The target is gamma-glutamylcyclotransferase from Gammaproteobacteria.

Target sequence: MTIRVAVYGTLKKGLSNAHYLEHAHYLGTDCLTDIVLYDLGPWPGARLEASLGIDVEVYEIDTNQLQQLDELEDYDAIEPRNGMYDRIQIETRFGLAWVYLYLLPVEGRPRICSGGWLPGEGRDHRNMNDMEETTI

Starting nanobody, numbered sequentially along its chain: QVQLQESGGGLVQAGGSLRLSCAASGTTIEDVYAGWYRQAPGKEREFVATIWGGDKIDYADSVKGRFTISRDNAKNTVYLQMNSLKPEDTAVYYCAVSPDLDSPRLYWGQGTQVTVSS

The two are predicted to dock like this:
């Protein structure tokens, strides 16, 4: 079965969890205005809130790969509120794709309203999320 | 295999102090993501404090200046020092740990009740 996932965080190319997708079929990039990111420290979390556009990578995966991602993200398919992330289908330019949404409180966490989660050196850029980010 | 045991809860009067402890086994707590969350009756579980990556610390706005998270790597234990307690701090407090900073998966303790009387 063919499934799409749009990833915005540690699963992106060059980041700490990219190996989960190393054998997945990379479709390309997109920019989603339906989500915003929160900086949770070592990883980000998305919420379904309007943004100026969050950069994602879209992959085609199989059911086994989806199960591995669900385990990584602590997604509970029976009762999502028992896990750390839910997931929903969001339209991308490659069709509907799963996007993981963070379920725990974000009060006091930095917001990223545009751009995305950068490589390790780029973690400092995430601390500018309460200001409107401009593409440089 | 990760097991977390909270202790130190109890009944305290407003303005008082408590220190919660979370003893971990099945993982070390050095440089991992660890934190405290709380859930009051009829409310959703909410973030209180986290410590990760050595000394990075975040607090919820409602507890800043009153609560202090810390850890003792030798005792494999995370602490929450709660000062200037208010009735609205009444909740079950949960310890949570992610043993791998590359994974957001949390392991939870059983919780410890904190009750602040007015």
């Amino acid at each position: 079965m063919t499934i799409r996932v749009a990833v915005y965080g540690t699963l992106k190319k060059g980041l700490s969890n990219a190996h989960y997708l190393e054998h997945a079929h990379y479709l390309g990039t997109d920019c989603l205005t339906d989500i915003v990111l929160y900086d949770l420290g070592p990883w980000p979390g998305a919420r379904l809130e309007a943004s100026l556009g969050i950069d994602v990578e879209v992959y085609e995966i199989d059911t086994n790969q989806l199960q591995q991602l669900d385990e990584l993200e602590d997604y509970d398919a029976i009762e999502p509120r028992n896990g750390m992330y839910d997931r929903i289908q969001i339209e991308t330019r490659f069709g509907l794709a799963w996007v993981y949404l963070y379920l725990l409180p974000v009060e006091g966490r930095p917001r990223i309203c545009s751009g995305g989660w950068l490589p390790g050196e780029g973690r400092d850029h995430r601390n500018m999320n309460d200001m409107e980010e401009t593409t440089i | 295999q990760v097991q977390l045991q909270e202790s130190g809860g109890g009944l305290v009067q407003a303005g008082g102090s408590l220190r919660l402890s979370c003893a971990a086994s099945g993982t070390t707590i050095e440089d991992v993501y660890a934190g405290w969350y709380r859930q009051a009756p009829g409310k959703e579980r909410e973030f209180v404090a986290t410590i990760w990556g050595g000394d990075k610390i975040d607090y919820a706005d409602s507890v800043k200046g009153r609560f202090t998270i810390s850890r003792d790597n030798a005792k494999n234990t995370v602490y929450l020092q709660m000062n200037s307690l208010k009735p609205e701090d009444t909740a079950v407090y949960y310890c949570a740990v992610s043993p791998d900073l590359d994974s957001p998966r949390l392991y939870w303790g059983q919780g410890t009740q904190v009750t602040v009387s007015s």

All structures and binding outcomes here are computed predictions, not measurements.

## Variant 1: D102Y and P104L

Both substitutions lie in the binder's CDR3 loop. Asp102 hydrogen-bonds to target Ser16 and Asn17, while Pro104 nestles among target Trp43, Leu72, Glu73, Met84 and Tyr85. The variant is predicted to bind far worse than the starting design. It has no reliable placement on the target, and the effects of the two substitutions cannot be separated.

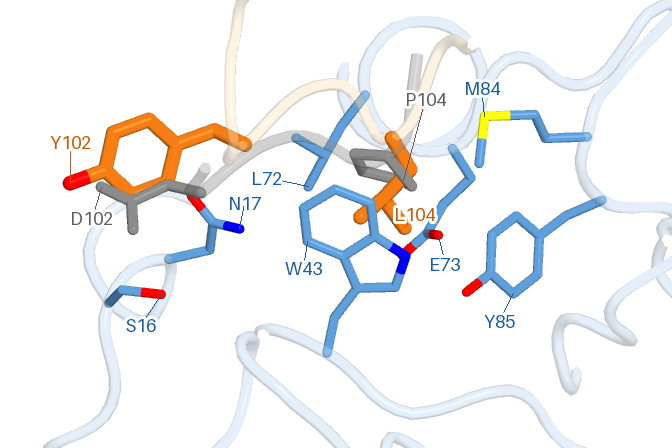
D102Y and P104L near target Ser16, Asn17, Trp43 and Tyr85, with old side chains gray, new ones orange and target residues blue. Throughout, dashed lines are the polar contacts of just the one model drawn; the text goes by what most predictions agree on, which may be fewer bonds.

## Variant 2: W52N and R105F

Binder Trp52, in CDR2, rests against target Gly41 and Pro42, and Arg105, in CDR3, against target Asp74. The pair of substitutions is expected to weaken binding greatly. No dependable bound structure emerges. Losing either a broad aromatic face or a positive charge near an acid could be responsible.

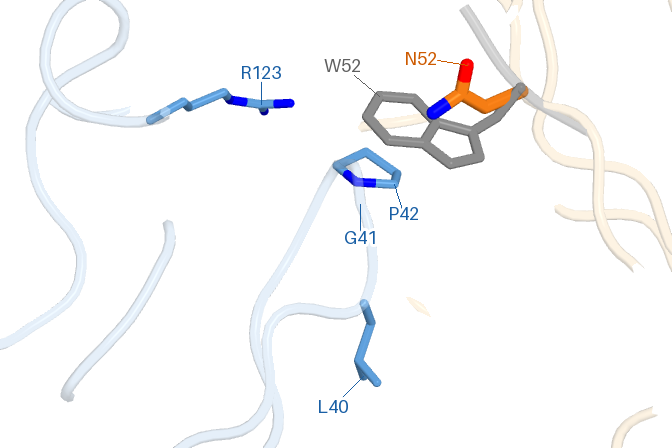
W52N laid onto the earlier design's pose, beside target Leu40, Gly41, Pro42 and Arg123.

## Variant 3: K56R

Lys56, in CDR2, makes no lasting contact with the target. The predicted outcome of K56R is essentially no change, so the starting design stays. Arginine only grazes target Arg123, which suggests that exchanging one positive side chain for another matters little at this edge.

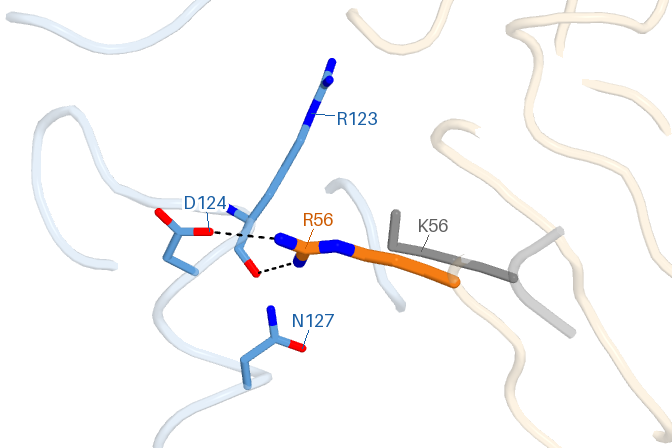
K56R near target Arg123, Asp124 and Asn127.

## Variant 4: P104F

This substitution changes only the CDR3 proline seated against target Trp43, Tyr85 and their neighbors. Binding is expected to decrease relative to the starting design. The variant's position on the target is uncertain. Phenylalanine may be too bulky for the site, or the loop may need proline's constrained backbone.

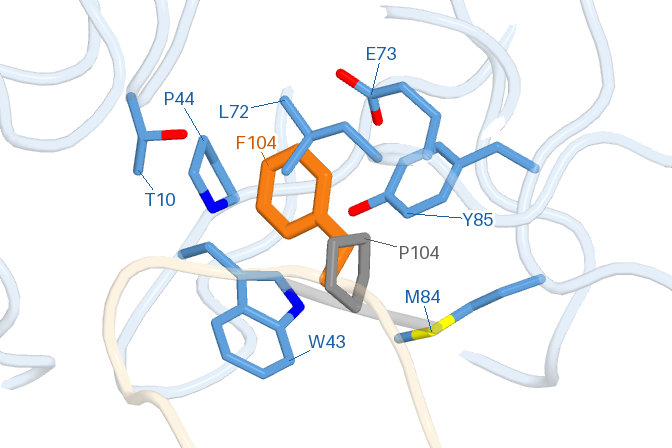
P104F among target Trp43, Leu72, Glu73, Met84 and Tyr85.

## Variant 5: T50Q

Thr50, in CDR2, scarcely reaches target Arg109. The T50Q variant is predicted to bind better and becomes the best design so far. Gln50 hydrogen-bonds to target Arg109 and the backbone of target Leu40, probably because its longer side chain brings an amide within reach of both. Elsewhere, binder Tyr33 loses its hydrogen bond to Arg109, and binder Leu106 gains contact with target Trp43.

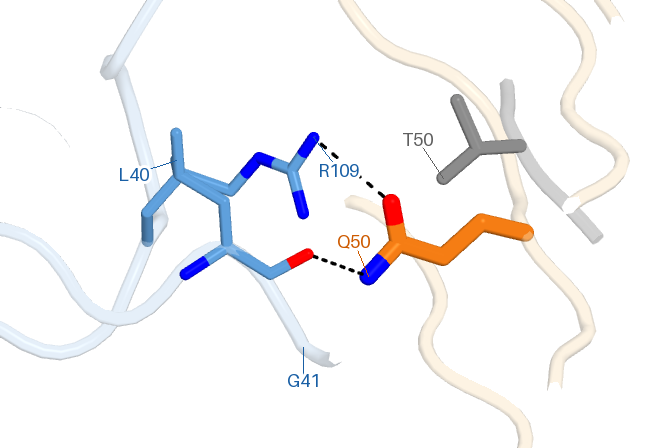
T50Q beside target Leu40, Gly41 and Arg109.

## Variant 6: S103K

Ser103, in CDR3, brushes target Asn17, Trp43 and Leu72. S103K is expected to improve binding and is carried forward with T50Q. Lys103 lies against target Leu72, while binder Leu106 gives up its contact with target Trp43. Lysine has a long hydrocarbon stem beneath its charge, which plausibly offers leucine a surface that serine cannot.

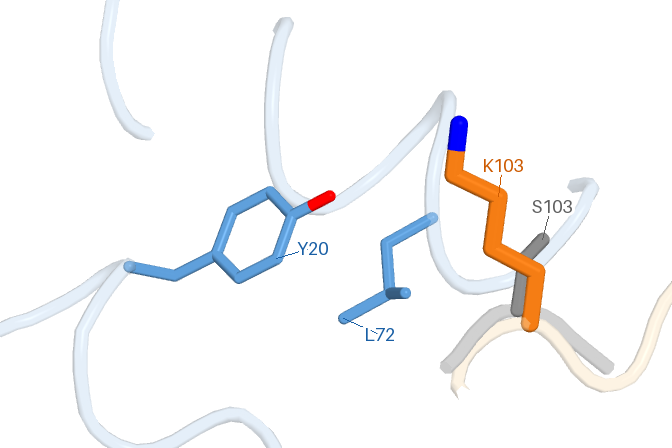
S103K beside target Tyr20 and Leu72.

## Variant 7: R105F

Binder Arg105, which leans on target Asp74, is now replaced alone. Against the best design so far, the predicted outcome is a loss. Phe105 still touches Asp74, but a neutral ring is presumably a poorer partner for a carboxylate than a positive side chain is.

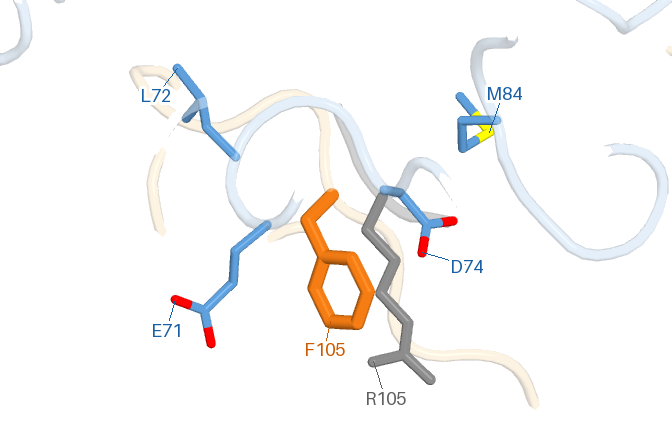
R105F near target Glu71, Leu72, Asp74 and Met84.

## Variant 8: K56R and R105K

Both substitutions preserve charge. Binder Lys56 has no consistent partner, and Arg105 contacts target Asp74. Binding is expected to increase, and both are kept. Lys105 forms a salt bridge with Asp74, whereas Arg56 merely skims target Glu121. Since K56R alone makes little difference in variant 3, a better-placed charge at 105 is the likelier cause, although R105K is not tested alone.

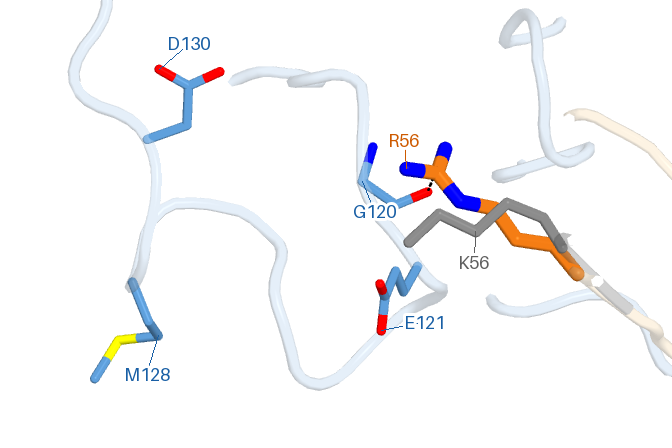
K56R near target Gly120, Glu121, Met128 and Asp130.

## Variant 9: Y33G

Tyr33, in CDR1, lies against target Pro42 and Trp43. The Y33G variant is predicted to bind worse than the best design so far. Glycine keeps no stable contact, so the likely cost is the loss of aromatic cover over these nonpolar rings.

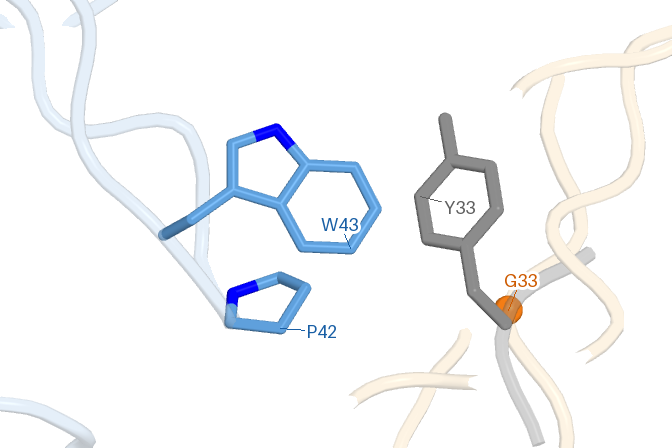
Y33G beside target Pro42 and Trp43.

## Variant 10: L106S

Leu106, in CDR3, makes a hydrophobic contact with target Met84. L106S is expected to weaken binding sharply. Serine hardly reaches Met84 and appears too small and polar for this surface.

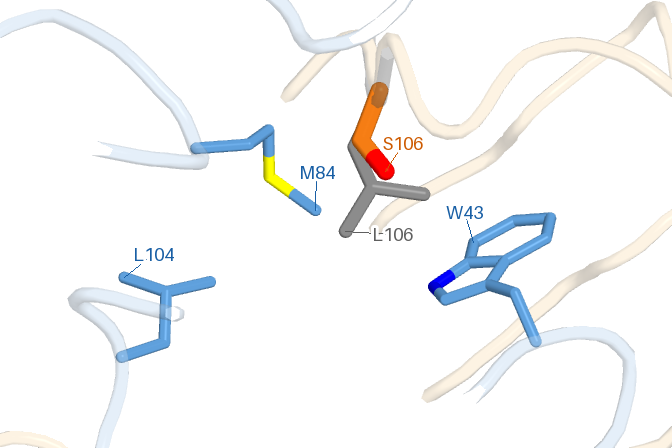
L106S near target Trp43, Met84 and Leu104.

## Variant 11: L106I

The same binder leucine, resting on target Met84, is exchanged for its isomer. The computed outcome is a loss relative to the best design so far. Yet Ile106 touches target Trp43, Met84 and Leu104, and binder Tyr37 and Ser98 gain contacts too, although binder Pro104 leaves target Leu72. The contacts do not readily explain this result.

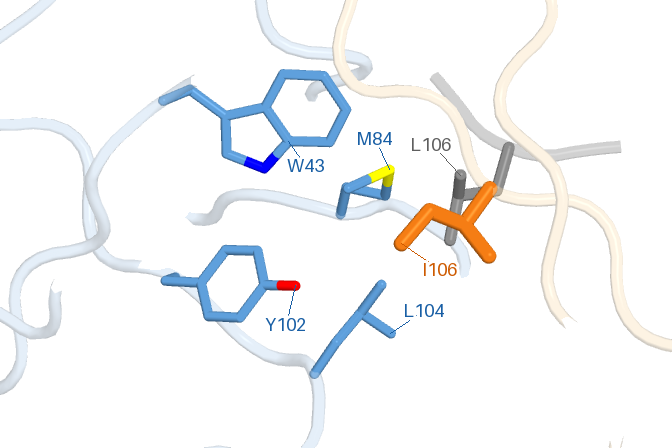
L106I among target Trp43, Met84, Tyr102 and Leu104.

## Variant 12: Y33R and S98T

Binder Tyr33 covers target Pro42 and Trp43, and Ser98, in CDR3, lightly touches that tryptophan. Binding is expected to fall well below that of the best design so far. Arg33 retains Pro42 but loses Trp43 and brings its positive charge near target Arg109. Repulsion and lost aromatic packing may outweigh the new contacts, which include Thr98 against Trp43 and a salt bridge from binder Arg56 to target Asp130.

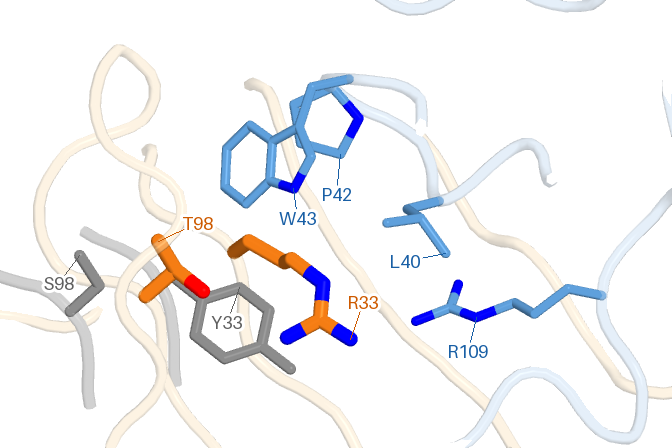
Y33R and S98T near target Leu40, Pro42, Trp43 and Arg109.

## Variant 13: Y33N and P104V

Binder Tyr33 meets target Pro42 and Trp43, while Pro104 now sits against target Trp43, Leu72 and Tyr85. This variant is predicted to bind far worse. Asn33 keeps only Pro42, and Val104 trades Leu72 for target Glu73. The binder shifts, and its Leu101 loses contact with Pro42. Both original rings may help seat the binder, but their shares cannot be distinguished here.

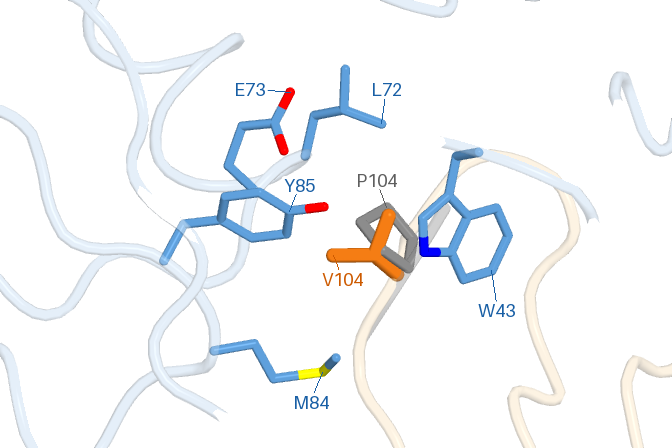
P104V among target Trp43, Leu72, Glu73, Met84 and Tyr85.

## Variant 14: D58Y and L106F

Asp58, in CDR2, initially forms a salt bridge with target Arg109 but by now has no regular partner. Binder Leu106 contacts target Met84. Together the substitutions are expected to improve binding, and both are carried forward.

Tyr58 hydrogen-bonds to target Asp39 and lies against target Arg109 and Pro110. Phe106 spans target Trp43, Met84 and Leu104. Binder Tyr37 and Ser98 also gain packing, while Pro104 loses target Leu72. Either new ring could contribute, but isoleucine at 106 reaches the same target residues and fares worse than leucine, so any benefit from phenylalanine probably depends on its shape.

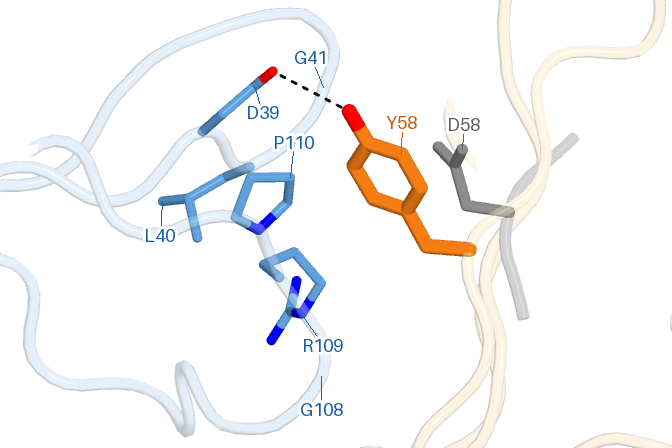
D58Y beside target Asp39, Arg109 and Pro110.

## Variant 15: Y58K and L101F

Binder Tyr58 engages target Asp39, Arg109 and Pro110, and Leu101, in CDR3, touches target Pro42 and Arg123. The predicted outcome is a large loss against the best design so far. No trustworthy pose is available to explain it. Lysine might repel Arg109, or phenylalanine might crowd Pro42.

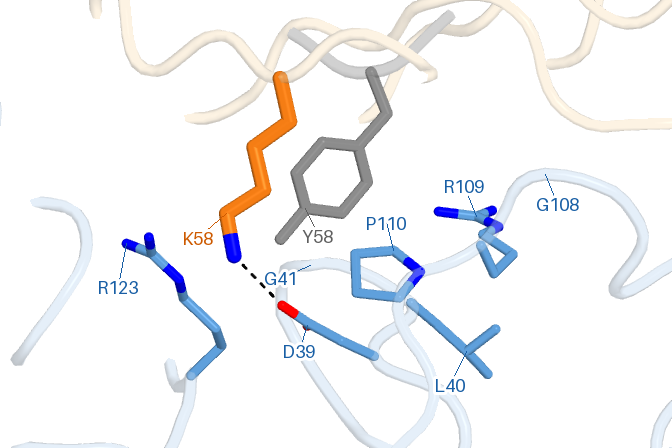
Y58K near target Asp39, Arg109, Pro110 and Arg123.

## Variant 16: D102L and F106L

Binder Asp102 hydrogen-bonds to target Ser16 and Asn17 and now forms a salt bridge with target Arg123. Binder Phe106 covers target Trp43, Met84 and Leu104. Binding is expected to decrease, and neither substitution is kept.

Leu102 retains the backbone hydrogen bond to Asn17 but loses the bond to Ser16 and the salt bridge. Leu106 reaches only Met84, and binder Tyr58 moves its hydrogen bond from target Asp39 to the backbone of target Gly108. Lost polar bonds and reduced packing may both contribute.

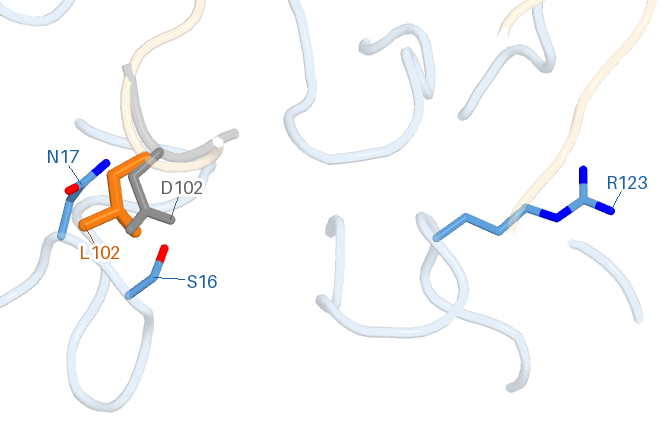
D102L beside target Ser16, Asn17 and Arg123.

## The resulting design

The best design overall carries T50Q, K56R, D58Y, S103K, R105K and L106F. It is predicted to bind far better than the starting nanobody, with a confidently modelled interface.

Final sequence: QVQLQESGGGLVQAGGSLRLSCAASGTTIEDVYAGWYRQAPGKEREFVAQIWGGDRIYYADSVKGRFTISRDNAKNTVYLQMNSLKPEDTAVYYCAVSPDLDKPKFYWGQGTQVTVSS

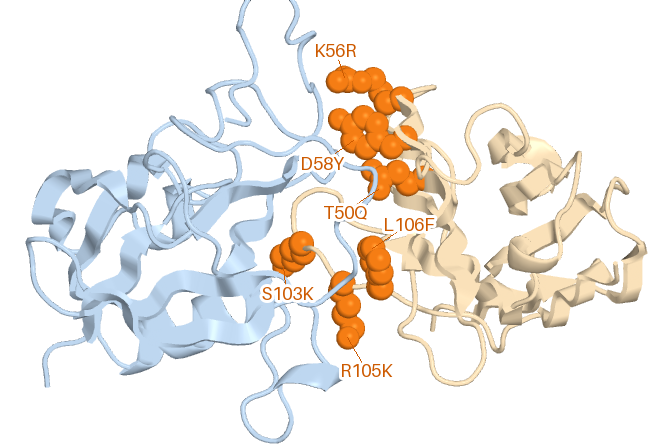
The final complex, with the target pale blue, the binder pale orange and side chains that differ from the start shown as orange spheres.

The predictions favor a binder that covers the target's nonpolar surface around Pro42, Trp43 and Met84. Aromatic side chains at binder positions 33, 52 and 106 provide this cover, along with leucine at 101 and proline at 104. Single substitutions support the importance of 33, 104 and 106, whereas the evidence for 52, 101 and Phe106 itself comes from paired changes.

Around this center, the predictions favor side chains with the reach and chemistry to meet specific partners: glutamine at 50 for target Leu40 and Arg109, and lysine at 103 for target Leu72. Paired changes also point to tyrosine at 58 for target Asp39, aspartate at 102 for target Ser16 and Arg123, and lysine at 105 for target Asp74.

They disfavor removing the binder's ring at 33, replacing its proline at 104, or placing phenylalanine at 105, and they hint against positive charge near target Arg109. At binder position 106 they disfavor both serine and isoleucine, even though isoleucine adds contacts.